# Minibinder design review: WG repeat protein

The target is a WG repeat protein from Psychrobacter.

Target sequence: MDSFSNDRAPIYEFNTELWGFIDTNGKEVVAPQYDGLGGHYGFHEGLLGVIKDDKWGFVTKTGAVAVPFIYDEIRPFREQLAGVHKGNRWGFIDGANRTVIPFKFSDDKVQRMSVTSFGATYFNFNNGTAQIEEKSDGTSVCINKLGKIVACSEW

Starting binder sequence: MIKLDDSSGGLKEQLKLMKKKVEEEYKDSDKNERIALKIVNEDGEAVLFLLEIDKDGNVTVLERIQ

This is the structural model for those sequences.
């Protein structure tokens, strides 16, 4: 179970509708400047998904930009990879924004879900595999961390 | 202590809007979350509240911290 962080809390500035985060003393480590704090309740593997100008990036607990704001959709970091979407394709990056699995997966082969990133199950690694397709009979197609088709892991 | 029914400036309405946004982003949480709410008045001074959002989405103002 993940929380926002033991040593960080979100701060929302009502007048601007912008988000940042504070430390345990209430100091603004990142002043309100993001359109949203996405992902699953804060930091995953030391990185927080954030939205600025309709693009997603990732920042560290100090506010340093680890992944620039260039993706139109993301998944939280799990097992050292994050699914990211641009150019109508999904791929997977590491925490330094290096592409580990190429942007080759269309999302037209998965069930669209209206859940938050917390409920999204595709393009998100768990127990060594990520779902990249849902067939018409409801079975899933998965890849391993090398991008090869494998049997899906249990959640 | 500031009451949520303050009609001047619409603080109660502001908290309702923030609650909706937080509920959408945090609806699958299995624990209470604490969020600082910052409101800047007409003089440029910040008023800061500590809020708690429970796993059902209810927002409680815990205290004013500035």
């Amino acid at each position: 179970m993940d929380s926002f962080s033991n040593d960080r809390a979100p701060i929302y500035e009502f007048n601007t509708e912008l988000w940042g985060f504070i430390d345990t003393n209430g100091k603004e480590v990142v002043a309100p400047q993001y359109d949203g704090l996405g992902g699953h309740y804060g930091f995953h593997e030391g990185l927080l998904g954030v939205i600025k100008d309709d693009k997603w990036g990732f920042v560290t607990k100090t506010g340093a930009v680890a992944v620039p704001f260039i993706y139109d959709e993301i998944r939280p970091f799990r097992e050292q990879l994050a699914g990211v979407h641009k150019g109508n394709r999904w791929g997977f990056i590491d925490g330094a924004n290096r592409t580990v699995i190429p942007f080759k997966f269309s999302d037209d082969k998965v069930q669209r879900m209206s859940v938050t990133s917390f409920g999204a199950t595709y393009f998100n690694f768990n127990n060594g595999t990520a779902q990249i397709e849902e067939k018409s009979d409801g079975t899933s197609v998965c890849i391993n961390k090398l991008g090869k088709i494998v049997a899906c892991s249990e959640w | 202590m500031i009451k949520l029914d303050d009609s001047s400036g619409g603080l109660k309405e502001q908290l309702k809007l923030m609650k909706k946004k937080v509920e959408e982003e945090y609806k699958d949480s299995d624990k209470n979350e604490r969020i600082a709410l910052k409101i800047v008045n007409e003089d440029g001074e910040a008023v800061l509240f500590l809020l708690e959002i429970d796993k059902d989405g209810n927002v409680t103002v815990l205290e004013r911290i500035q």

Every judgment about binding here comes from a prediction of the interface, so structures and outcomes alike are computed, not measured.

## The far end of the binder's helix

The first mutant makes the change Glu25Leu in the binder's helix, where the glutamate only grazes target Leu37 and Phe118. Predicted binding with Glu25Leu holds about level, and the starting design remains the incumbent. The binder shifts on the target, leaving the leucine in faint contact with target Trp19, His40 and Thr116. Binder Glu33 meets target His40, while binder Lys31 leaves target Ser3. Neither side chain at position 25 is much engaged, which may explain why the swap matters little.

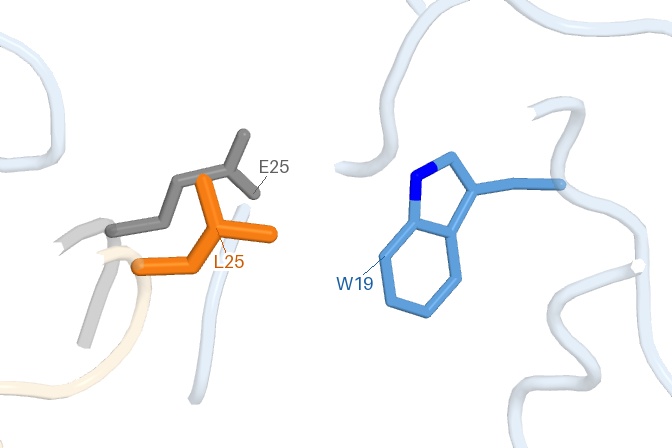
Glu25Leu near target Trp19, with the old binder laid onto the new pose, the old side chain gray, the new one orange and the target blue. In every panel, a dashed line is a polar contact in that particular model; the text counts only contacts that most of the models share.

Next door, Tyr26Phe removes the hydroxyl from a binder ring that rests against target Tyr41. Upon this change, the complex is predicted to form about as readily, so the tyrosine stays. The phenylalanine lies against target Pro10, Trp19 and His40, with a backbone hydrogen bond to that histidine, and binder Glu25 reaches target Trp19. The hydroxyl appears dispensable, and the new contacts bring no clear gain.

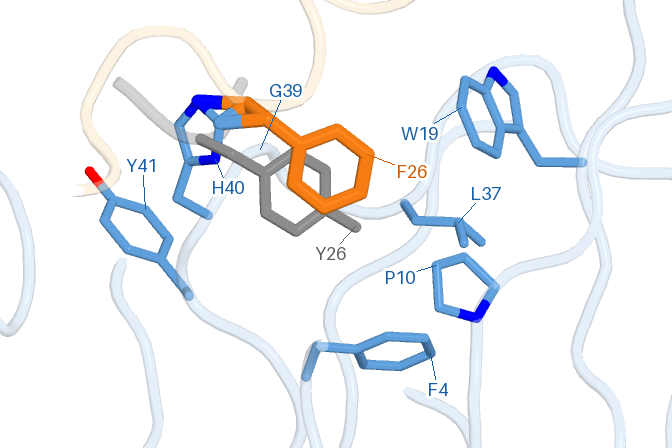
Tyr26Phe among target residues including Pro10, Trp19, His40 and Tyr41.

## The binder's first strand

Lys38Gln alters a binder residue that pairs its backbone with target Tyr12 and Phe14, lies along target Ile11 and Glu13, and forms salt bridges with target Glu13 and Glu28. Assuming the binder acquires Lys38Gln, the complex is expected to be less stable, and the change is dropped. Glutamine preserves the backbone pairing and the packing, but offers only a hydrogen bond to Glu13 in place of the salt bridges. The missing positive charge is the likely cost.

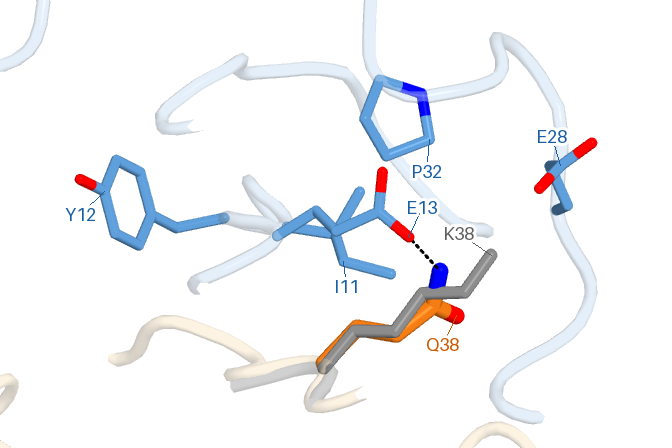
Lys38Gln with target Ile11, Tyr12, Glu13, Glu28 and Pro32.

Leu37Ala shortens the preceding binder residue, which just brushes target Tyr12 and Phe14. Edited this way, the binder is predicted to bind far more strongly, and the mutant becomes the incumbent. The alanine itself scarcely reaches target Ile11 and Tyr12, but the binder settles into a different position. Its Leu17 now meets target Phe14, its Val22 meets target Tyr12, and its Lys21 forms a salt bridge with target Glu17, although its Lys31 leaves target Ser3. The leucine's bulk probably keeps the helix from seating closely.

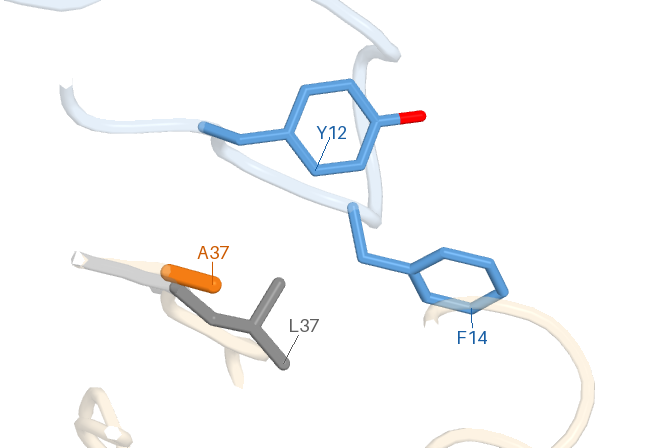
Leu37Ala beside target Tyr12 and Phe14.

Ala37Trp replaces that alanine, lightly touching target Ile11 and Tyr12, with the largest aromatic side chain. When you put Ala37Trp into the binder, predicted affinity falls steeply, so alanine is retained. The tryptophan presses against target Tyr12 and Phe14, but the binder moves: its Met18 loses both of those rings and its Lys21 loses the salt bridge to target Glu17. A large residue here seems to make its own contacts at the helix's expense.

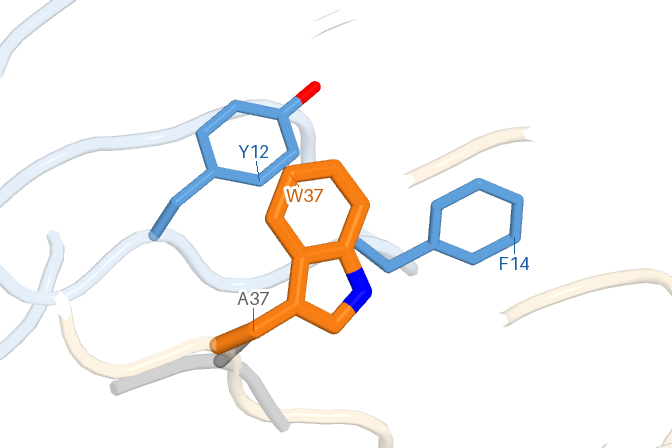
Ala37Trp beside target Tyr12 and Phe14.

## Around target Phe14

Ile39Gln puts a polar amide on the binder's first strand, where isoleucine leans on target Phe14. Modelled binding with Ile39Gln worsens greatly, and the incumbent stands. Glutamine still touches Phe14. Binder Lys21 takes over from Val22 against target Tyr12, and binder Glu25 and Tyr26 pick up contacts with target Gly39. These gains apparently cannot make up for losing a branched hydrocarbon, which suits both a strand and an aromatic neighbor.

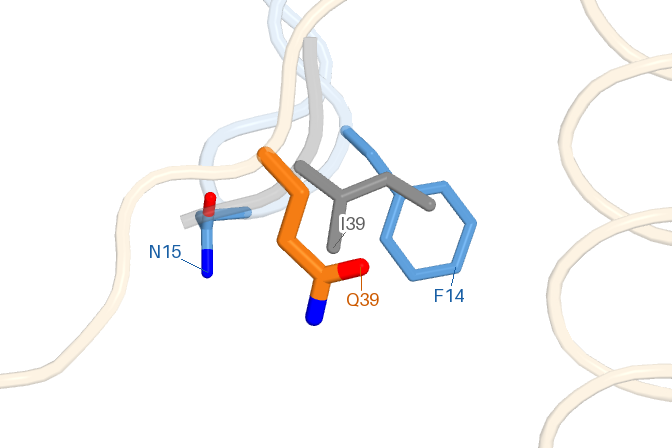
Ile39Gln with target Phe14 and Asn15.

Leu17His changes a residue that reaches the same target ring from the binder's helix. Upon Leu17His, the complex is predicted to form less readily, and leucine stays. Histidine keeps the contact with Phe14, so the contacts alone do not explain the decline. Plausibly its polar ring is a poorer cover for a nonpolar surface.

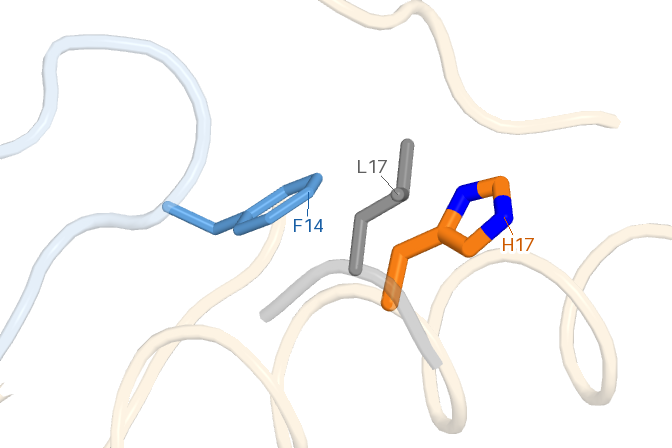
Leu17His against target Phe14.

Met18Phe exchanges a flexible side chain on the binder's helix, lying against target Tyr12 and Phe14, for a rigid ring. Assuming the binder acquires it, the modelled complex is about as stable as before, and methionine is kept. Phenylalanine holds both partners and adds target Trp19. Binder Lys21 gains target Tyr12 and binder Ala37 gains target Phe14, but binder Leu17, Val22 and Glu25 lose their aromatic partners. The packing looks redistributed more than improved.

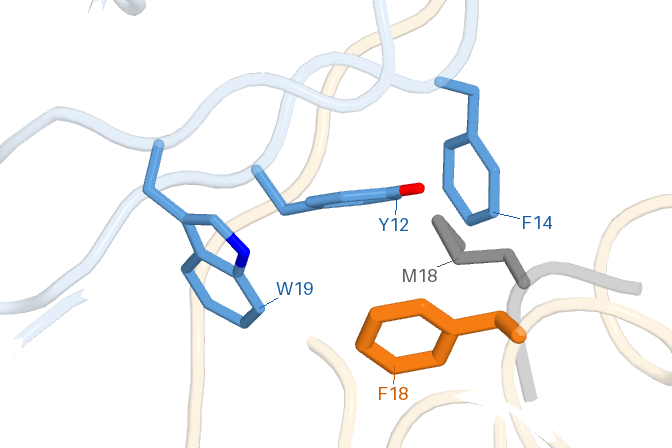
Met18Phe with target Tyr12, Phe14 and Trp19, the old binder laid onto the new pose.

## Along the paired strands

Ala36Lys lengthens a binder residue that sits against target Ile11 and makes backbone hydrogen bonds with target Pro10 and Tyr12. If the binder carries Ala36Lys, it is expected to bind far less strongly, so the change is set aside. The backbone bonds and the Ile11 contact survive, and the lysine extends to target Ile22. No lost contact accounts for the drop, but crowding a long, charged side chain against two isoleucines is probably costly.

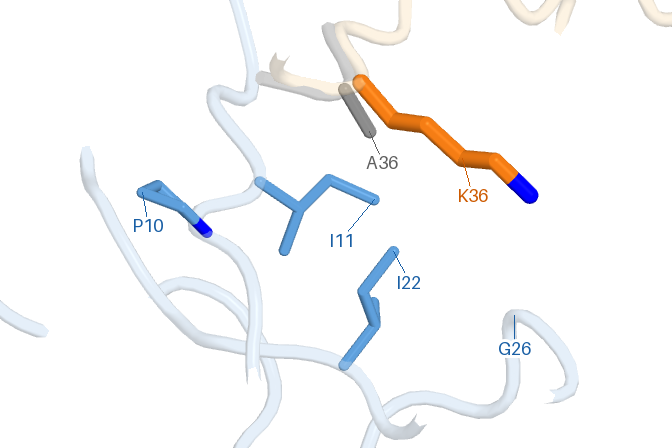
Ala36Lys with target Pro10, Ile11, Ile22 and Gly26.

Lys38Asn returns to the binder lysine, which in the incumbent keeps its backbone pairing and salt bridges while lying along target Ile11, Glu13 and Pro32. When you put asparagine there, computed affinity falls sharply, and lysine remains. The mutant cannot be placed reliably on the target, so its contacts are unknown. Asparagine lacks both the charge and the reach of lysine and tends to be a poor strand former, any of which could contribute.

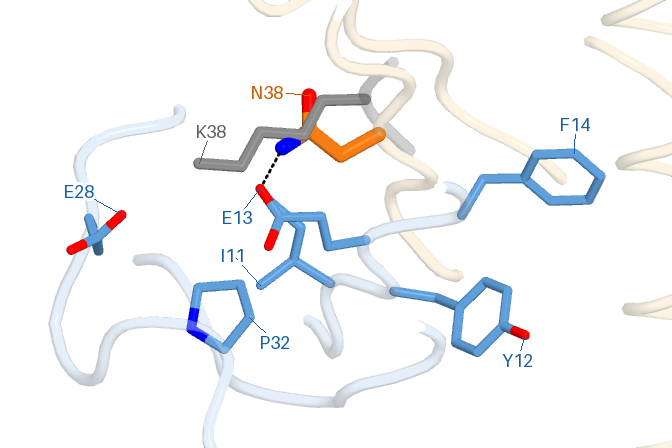
Lys38Asn with target residues including Ile11, Glu13, Glu28 and Pro32.

Ile39His tries a ring in place of the binder isoleucine adjoining target Phe14. Predicted binding with Ile39His worsens by a wide margin, leaving the incumbent unchanged. Histidine still meets Phe14, and binder Tyr26 gains target Gly39, while binder Val22 comes off target Tyr12, as it does with glutamine at position 39. Together the two mutants suggest that touching Phe14 is not enough, and that isoleucine's nonpolar character or branched shape matters.

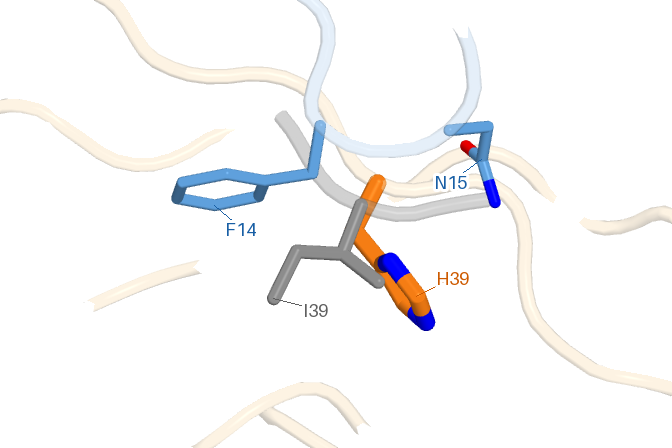
Ile39His with target Phe14 and Asn15.

Lys38Leu puts a pure hydrocarbon where the binder lysine runs past target Ile11 and Pro32 and bridges to target Glu13 and Glu28. Upon Lys38Leu, the complex is predicted to form far less readily, and the change is not kept. No dependable binding arrangement emerges. Glutamine, asparagine and leucine all remove the charge and all fare worse, which points to the salt bridges as a major part of the lysine's value.

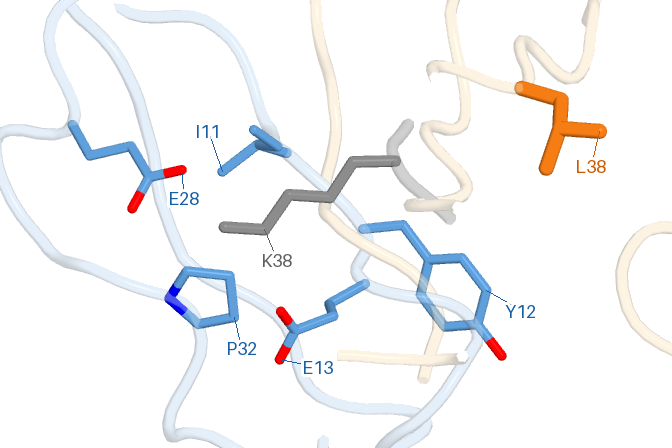
Lys38Leu laid onto the earlier design's pose, with target Ile11, Tyr12, Glu13, Glu28 and Pro32.

## Around target Tyr12 and Trp19

Lys21Trp replaces the lysine on the binder's helix that forms a salt bridge with target Glu17. Assuming the binder acquires this change, the complex is expected to be much less stable, so the incumbent carries on. Tryptophan finds target Trp19, but the binder shifts. Its Val22 loses target Tyr12 and its Glu25 and Tyr26 lose Trp19, while its Glu33 gains target Tyr41. The lost charge pair and the displaced neighbors may both contribute.

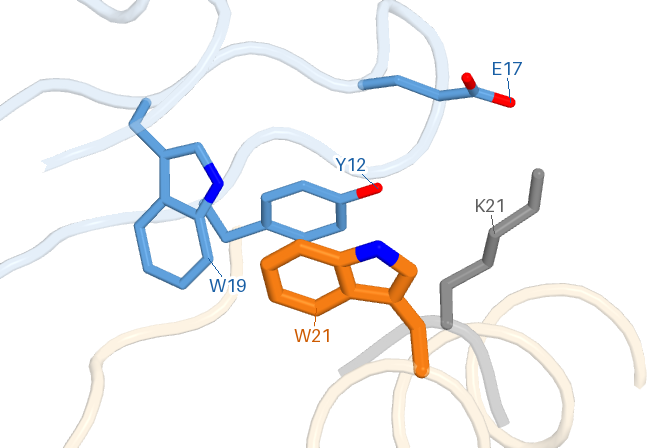
Lys21Trp with target Tyr12, Glu17 and Trp19.

Ala37Arg brings a long, charged side chain to the binder's first strand, where alanine skims target Ile11 and Tyr12. So edited, the binder is predicted to bind far less strongly, and alanine stays. There is no trustworthy model of this complex to read contacts from. The result does fit those for leucine and tryptophan, suggesting that this position has little room to spare.

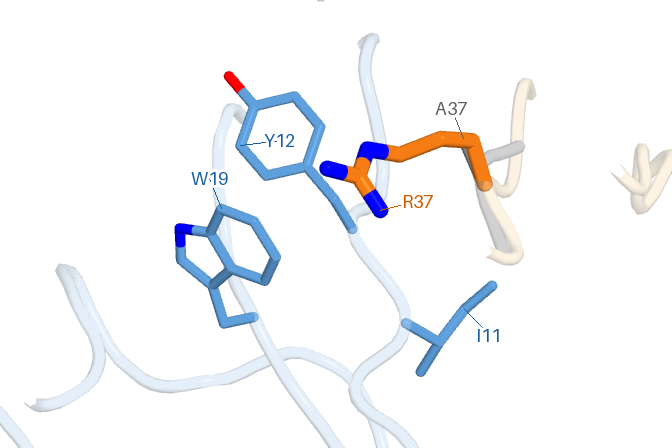
Ala37Arg with target Ile11, Tyr12 and Trp19.

Glu25Leu is now made in the binder carrying Ala37, where the glutamate rests on target Trp19. When you put Glu25Leu into this binder, predicted affinity rises, and the mutant becomes the incumbent. The leucine settles against target Tyr12. Binder Leu48 gains contact with target Ile11, while binder Gln14 leaves target Phe14 and binder Met18 leaves Tyr12. The same change is neutral in the starting design, so the repositioning that comes with Ala37 probably gives a nonpolar side chain here a surface to cover.

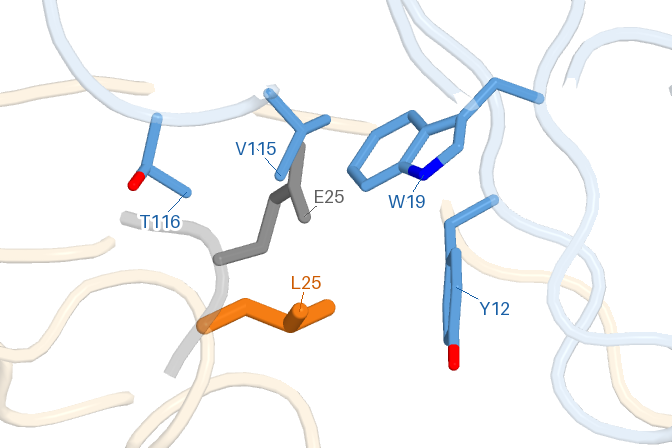
Glu25Leu with target Tyr12, Trp19, Val115 and Thr116.

## The edges of the interface

Val40His changes a residue on the binder's first strand whose backbone hydrogen-bonds to target Asn15. Computed binding with Val40His holds roughly steady, and valine is retained. The histidine keeps that bond, adds another to Asn15, and lies against target Glu13 and Asn15. Meanwhile binder Lys21 loses its salt bridge with target Glu17, which may cancel the local gain.

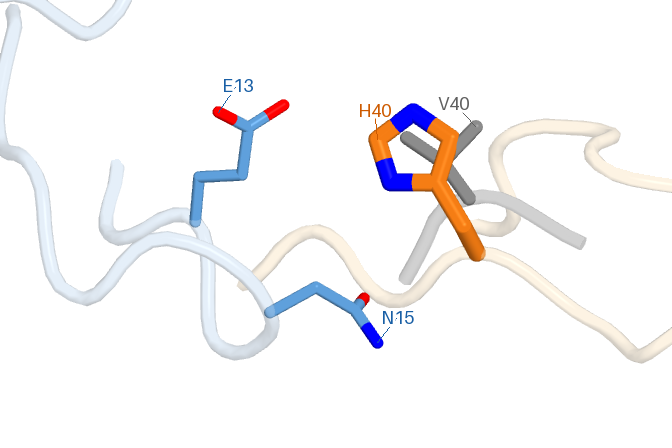
Val40His with target Glu13 and Asn15.

Lys31His sits in a binder loop, where the lysine touches target His40. Upon Lys31His, the complex is predicted to form about as readily, and the incumbent is unchanged. The new histidine instead makes a hydrogen bond to the backbone of target Asp2. One peripheral loop contact seems about as useful as the other.

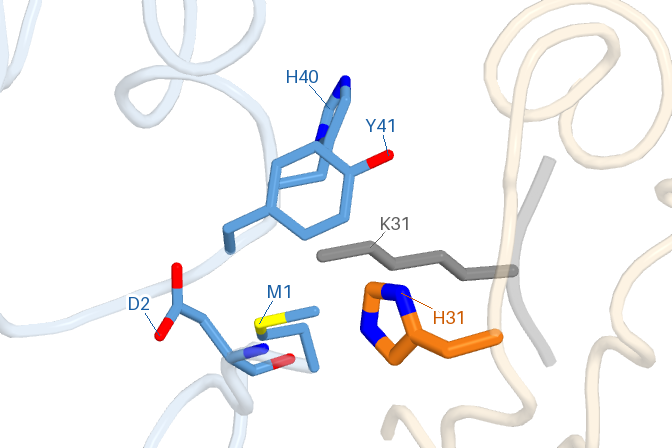
Lys31His with target Met1, Asp2, His40 and Tyr41.

## The interface as a whole

The best design in the series carries Leu37Ala and Glu25Leu, and it is predicted to bind far better than the start, with a confidently modelled interface.

Final binder sequence: MIKLDDSSGGLKEQLKLMKKKVEELYKDSDKNERIAAKIVNEDGEAVLFLLEIDKDGNVTVLERIQ

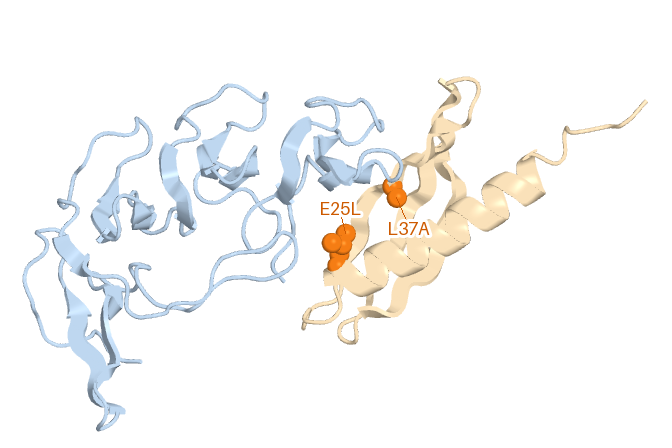
The whole final complex, with the target pale blue, the binder pale orange and the side chains changed by Glu25Leu and Leu37Ala as orange spheres.

The predictions favor a binder strand that pairs, through the backbone of positions 36 and 38, with target Pro10, Tyr12 and Phe14. Position 38 does best as lysine, reaching target Glu13 and Glu28. Position 36 prefers alanine to lysine beside target Ile11. Position 37 does best as alanine, apparently because a small residue lets the helix close onto the target.

Over the target's aromatic residues, the predictions favor nonpolar side chains: binder Ile39 and Leu17 on target Phe14 and, once Ala37 is present, binder Leu25 on target Tyr12. Binder position 21 is better as a lysine paired with target Glu17 than as a tryptophan. Binder Val22, Ile35 and Leu48 also line the modelled interface, though no mutant tests them. Positions 18 and 26 tolerate phenylalanine, and positions 31 and 40 tolerate histidine, without clear benefit.

On this evidence, the things to avoid in the binder are bulk at 37, a long charged residue at 36, polar residues at 17 and 39, and loss of the positive charge at 38. Added contacts alone are a poor guide to predicted binding, because a larger side chain can gain its own while displacing those of its neighbors.